# Mutating a nanobody against a Schizotequatrovirus head completion adaptor

The target is the head completion adaptor from Schizotequatrovirus.

Target sequence: MDIGTLTALCERAALLSVHLPVEKRDRCLSMIDVLLANSYWPDLKIGGWLEHIITVCIENGITTIDAEREFSRPIKHAYYRSIGLEPPVTIDLSRAP

Starting nanobody, numbered sequentially along the chain: EVQLVESGGGLVQPGGSLRLSCAASGRTISDLTMAWYRQAPGKGRELVAGITTRGFTTYADSVKGRFTISRDNAKNTLYLQMNSLRPEDTAVYYCVAAEPRSIGALFGSVGAAGYWGQGTLVTVSS

All structures and outcomes here are computed predictions rather than measurements, and real binding may differ.

1. The first mutant carries R54S in the nanobody's CDR2, where Arg54 rests against target Ala8. With R54S, predicted binding weakens. Ser54 gives up that contact and hydrogen-bonds to target Glu11. The contacts alone do not explain why this exchange is costly here, and the starting design remains the template.

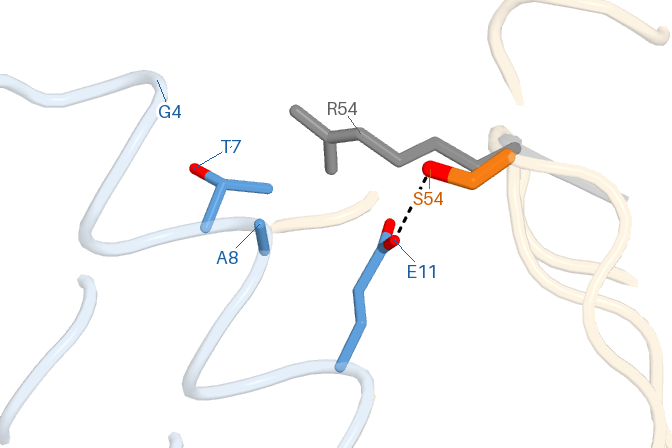
R54S near target Gly4, Thr7, Ala8 and Glu11, with the old side chain gray, the new one orange and target residues blue. Only one of the repeated predictions is pictured each time, with dashes for its possible hydrogen bonds; only those that persist from model to model count as bonds in the text.

2. F56G removes a CDR2 aromatic ring that lies against target Leu15. The predicted verdict is a gain. Gly56 only grazes Leu15, while binder Ser109 in CDR3 acquires a hydrogen bond to target Arg25. Removing the ring may let the loops settle more comfortably. This mutant becomes the template.

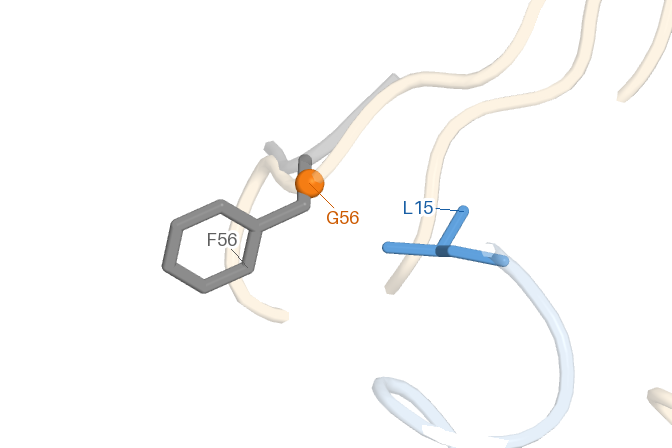
F56G beside target Leu15.

3. T57D and T58H alter neighbors in CDR2. Thr57 only brushes target Leu15, whereas Thr58 packs against target Leu15 and Val18 and hydrogen-bonds to the target's His19 and Leu15 backbone. The pair's predicted effect on binding is detrimental. Asp57 stays marginal, His58 keeps only the Val18 contact, and binder Leu47 loses its hold on Val18. Losing threonine's bonds is a plausible cause, although the mutations are not separated.

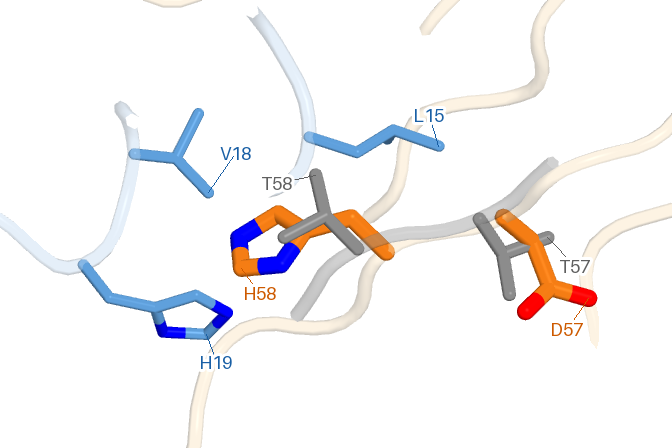
T58H and T57D with target Leu15, Val18 and His19.

4. This mutant combines R54S with S102G and S109G in CDR3. In the template, Arg54 touches target Ala8 and bonds to the target's Gly4 backbone, Ser102 skims target Asp33, and Ser109 bonds to target Arg25 and Asp26. In a word, the prediction is neutral. Ser54 bonds to target Glu11, Gly102 remains peripheral, and Gly109 makes no lasting contact. Gains and losses may cancel, and the template is unchanged.

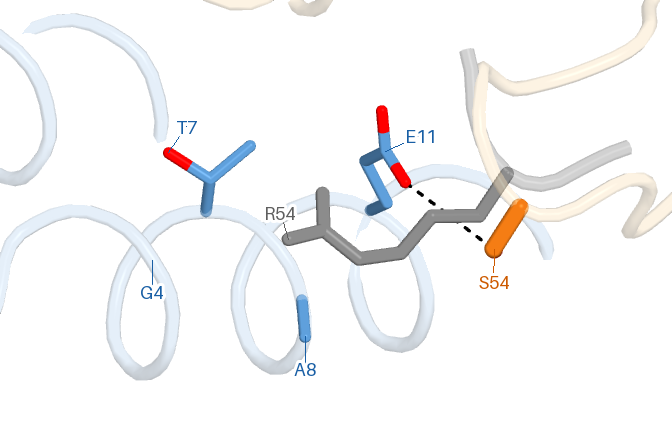
R54S among target Gly4, Thr7, Ala8 and Glu11.

5. R54S now accompanies I103L and A105R in CDR3. Ile103 sits against target Glu11 and Ala14, and both Ile103 and Ala105 bond to target Asp33 through their backbones. For this mutant, the expected strength of binding shrinks. Yet both backbone bonds survive, Leu103 also reaches target Cys10 and Leu36, and Ser54 bonds to target Glu11. The contacts do not account for the loss, and no single mutation can be blamed.

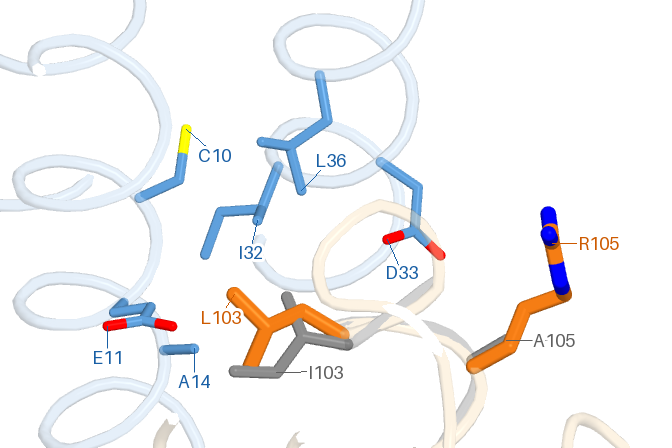
I103L and A105R with target Cys10, Glu11, Ala14, Ile32, Asp33 and Leu36.

6. G104H adds a side chain to CDR3 Gly104, whose backbone bonds to target Asp33. With G104H, modelled binding weakens sharply. His104 retains that bond and reaches target Asp26, Leu29 and Ser30, but binder Ala105 loses its own bond to Asp33, and binder Phe107 leaves target Ala14. Making room for the ring probably displaces the neighboring loop residues.

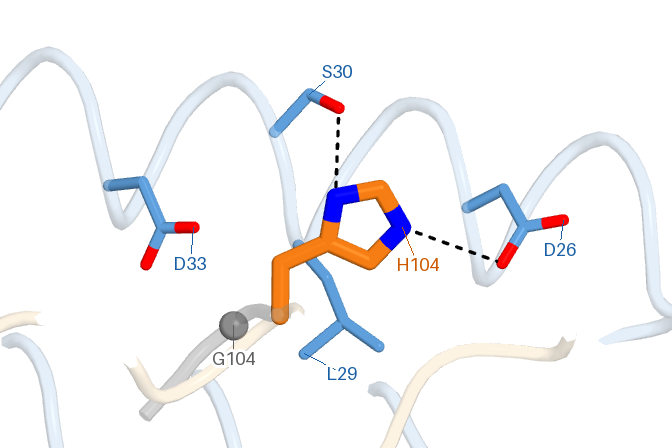
G104H with target Asp26, Leu29, Ser30 and Asp33.

7. R54S is paired with S102N. Binder Arg54 contacts target Gly4 and Ala8, while Ser102 hardly reaches target Asp33. The computed verdict is a gain. Ser54 bonds to target Glu11 and Asn102 stays peripheral, but the backbones of binder Phe107 and Gly108 take over from Ser109 in bonding to target Arg25. Asn102 may favor a useful CDR3 shape, though neither mutation is tested alone on this template. Both are carried forward.

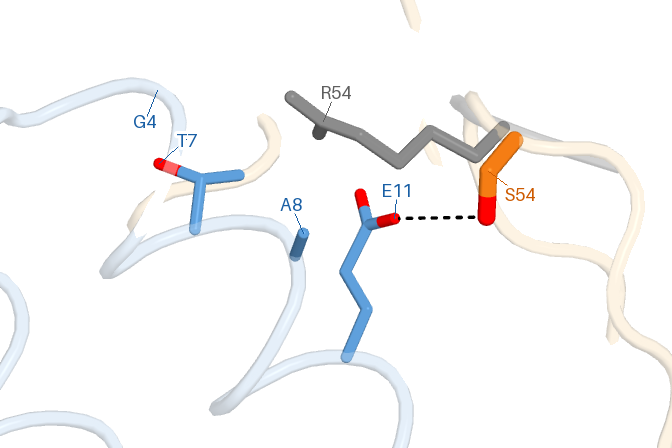
R54S alongside target Gly4, Thr7, Ala8 and Glu11.

8. G56I and S109N change both loops. Gly56 scarcely meets target Leu15, and Ser109 bonds to target Asp26 through both backbone and side chain. The predicted effect on binding is strongly detrimental. Ile56 packs against Leu15, but Asn109 has no stable contact, and the binder's backbone bonds to target Arg25 disappear. Renewed bulk at position 56, loss of the serine anchor, or both could be responsible.

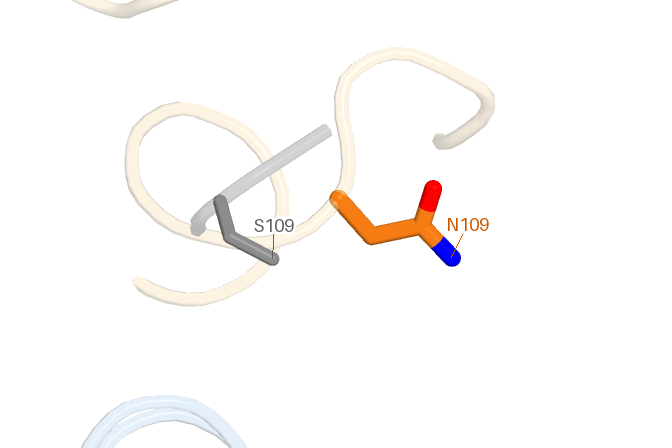
S109N, with the previous binder superimposed on the mutant's pose.

9. T53I replaces a CDR2 threonine that bonds to target Glu11 through its hydroxyl and its backbone. Summed up in a word, predicted binding is worse. Ile53 keeps only the backbone bond, and binder residues 107 and 108 release target Arg25. A hydrocarbon side chain probably suits the Glu11 carboxylate less well than a hydroxyl does.

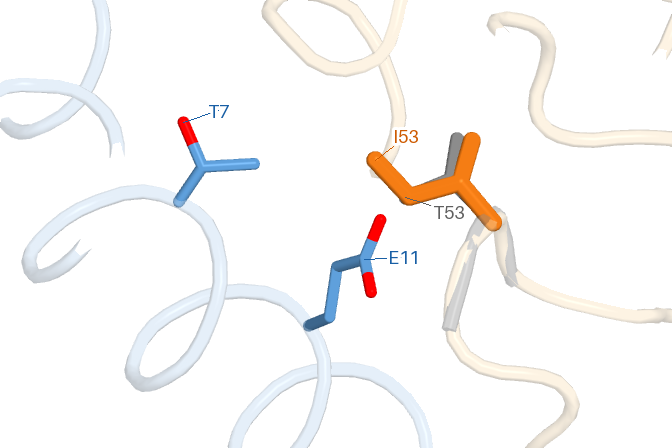
T53I beside target Thr7 and Glu11.

10. D31T in CDR1 joins F107L and G108S in CDR3. Asp31 has no regular partner, Phe107 lies against target Ala14, Val18 and Leu29, and the backbones at 107 and 108 bond to target Arg25. For this mutant, the predicted strength of binding grows. Leu107 and Ser108 preserve those contacts, and Thr31 stays out of the interface. Leucine may fit the hydrophobic patch more easily, but the contacts do not reveal which mutation helps. All three enter the template.

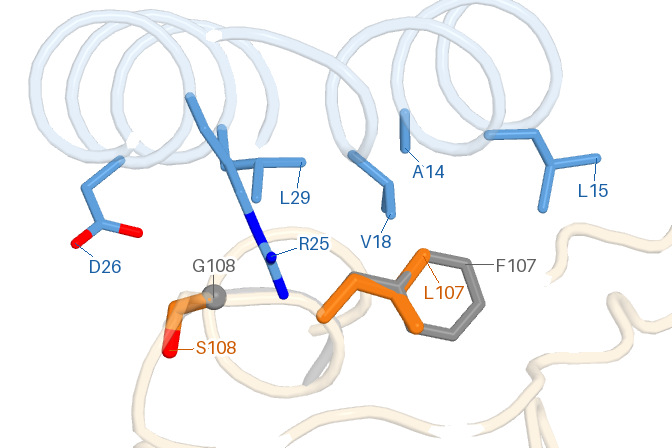
F107L and G108S with target Ala14, Leu15, Val18, Arg25, Asp26 and Leu29.

11. T58N changes the CDR2 threonine that contacts target Leu15, Val18 and His19. With T58N, binding is expected to weaken. Asn58 still packs against Leu15 and Val18 but bonds to neither the Leu15 backbone nor His19, and binder Asp61 also loses His19. Polarity alone seems insufficient here, probably because the position of the hydroxyl matters.

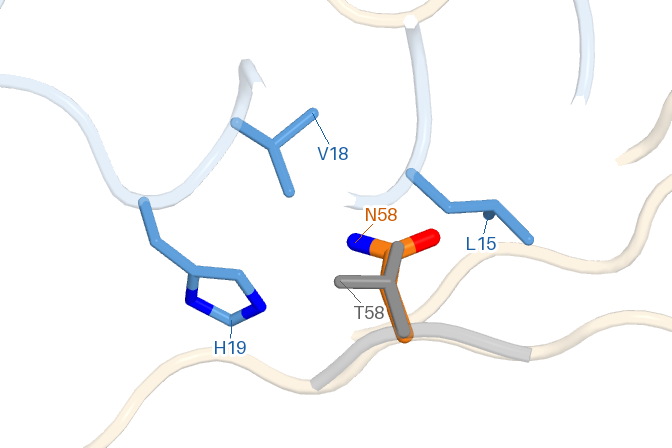
T58N with target Leu15, Val18 and His19.

12. G104S places a small side chain on the CDR3 glycine whose backbone bonds to target Asp33. The modelled verdict is a large loss. Ser104 contacts target Leu29 and bonds to Asp33 through its side chain, but the backbone bonds from binder residues 104 and 105 vanish. As with histidine, a side chain appears to keep the loop backbone from seating against Asp33.

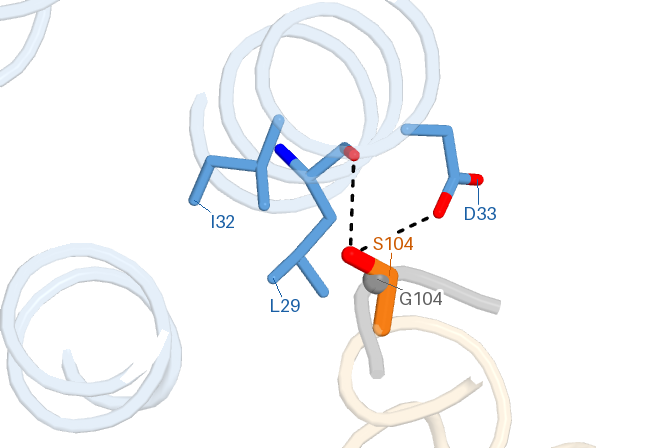
G104S with target Leu29, Ile32 and Asp33.

13. N102G removes a CDR3 side chain that makes only glancing contact with target Asp33. Its computed effect on binding is unfavorable. Gly102 is just as peripheral, while binder Asp61 loses its bond to target His19. Local contacts do not explain the result, although glycine may leave the loop too flexible.

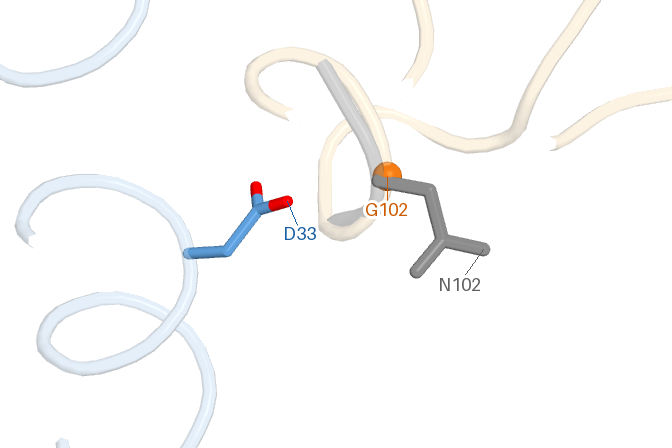
N102G beside target Asp33.

14. T52N and T58M in CDR2 come with S108E in CDR3. Thr52 rests on target Glu11 and Leu15, Thr58 engages target Leu15, Val18 and His19, and the Ser108 backbone bonds to target Arg25. In brief, the prediction is much worse. The mutant cannot be placed reliably on the target, so its contacts are unknown. Loss of the Thr58 hydroxyl may contribute, as in earlier mutants.

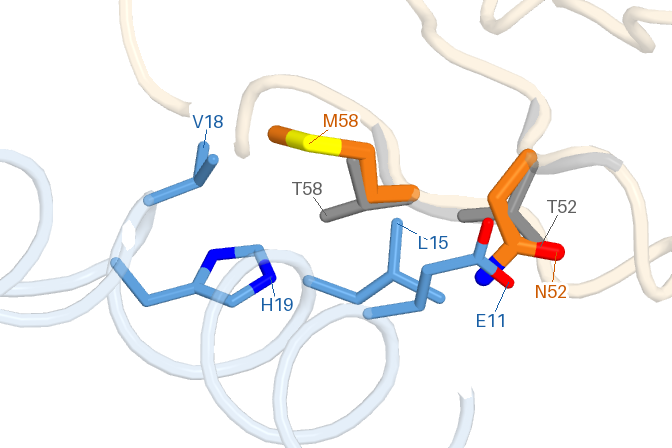
T58M and T52N superimposed on the template's pose, with target Glu11, Leu15, Val18 and His19.

15. I103R replaces the CDR3 isoleucine lying against target Glu11 and Ala14. For this mutant, the predicted strength of binding falls steeply. No dependable binding arrangement emerges. Although arginine could in principle pair with Glu11, its long, charged side chain probably fits poorly where isoleucine provides compact nonpolar packing.

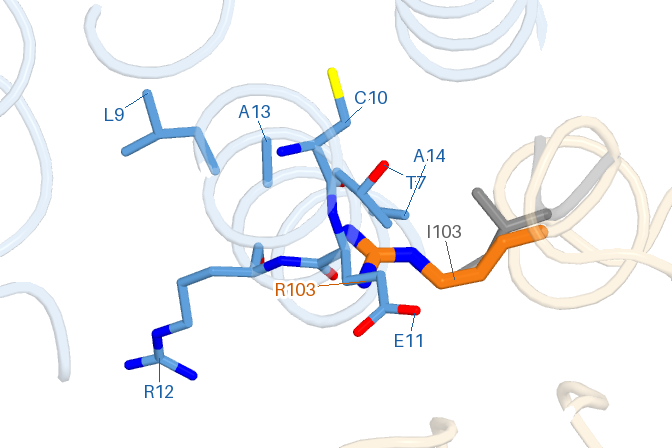
I103R superimposed on the template's pose, with target residues including Cys10, Glu11 and Ala14.

16. T58W and G104I enlarge a residue in each loop. Thr58 contacts target Leu15, Val18 and His19, and the Gly104 backbone bonds to target Asp33. With these mutations, predicted binding weakens greatly. The modelled complex is too uncertain to show contacts. Crowding at either position would agree with earlier substitutions, but their contributions cannot be separated.

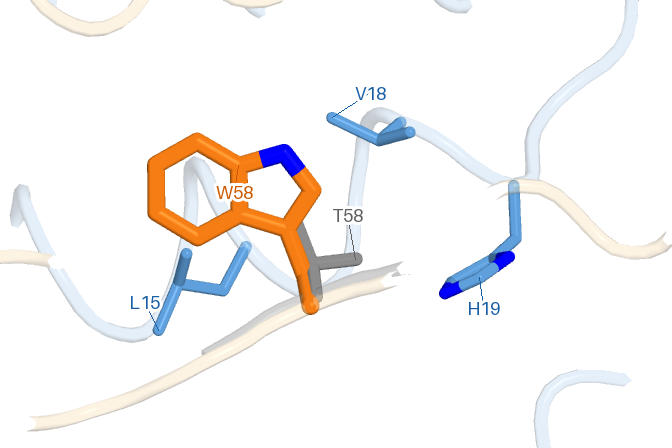
T58W superimposed on the template's pose, with target Leu15, Val18 and His19.

The best design is mutant 10, which carries D31T, R54S, F56G, S102N, F107L and G108S. It is predicted to bind far better than the starting nanobody, and its interface is modelled with confidence.

Final sequence: EVQLVESGGGLVQPGGSLRLSCAASGRTISTLTMAWYRQAPGKGRELVAGITTSGGTTYADSVKGRFTISRDNAKNTLYLQMNSLRPEDTAVYYCVAAEPRNIGALLSSVGAAGYWGQGTLVTVSS

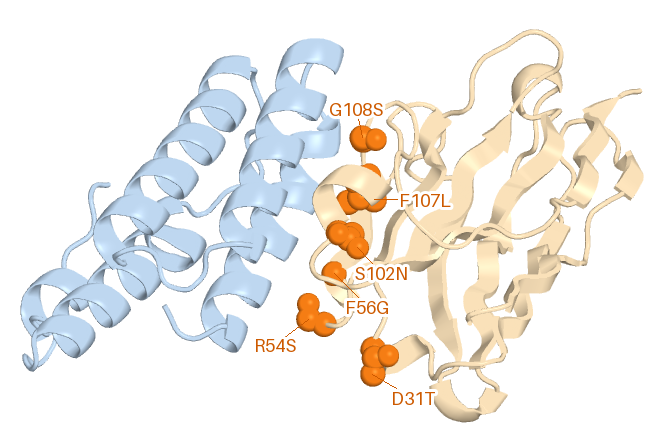
The final complex, with the target pale blue, the binder pale orange and side chains that differ from the start as orange spheres.

On this helical target surface, the predictions favor compact side chains and well-placed hydrogen bonds. In CDR2, they favor Thr53 facing target Glu11 and Thr58 facing target Leu15, Val18 and His19, supported by binder Thr52 and framework Leu47 and Asp61. Glycine is preferred to phenylalanine at binder position 56, while the value of Ser54 appears to depend on the accompanying mutations.

In CDR3, they favor nonpolar Ile103 against target Glu11 and Ala14, and a hydrophobic residue such as Leu107 against target Ala14, Val18 and Leu29. The loop's backbone supplies bonds from Gly104 and Ala105 to target Asp33, from residues 107 and 108 to target Arg25, and from Ser109, aided by its hydroxyl, to target Asp26. Asparagine is preferred to glycine at binder position 102.

The predictions argue against adding a side chain at binder position 104, placing arginine at 103, or replacing the threonines at 53 and 58. Extra side-chain contacts are not expected to help when they cost the loop its backbone bonds to the target.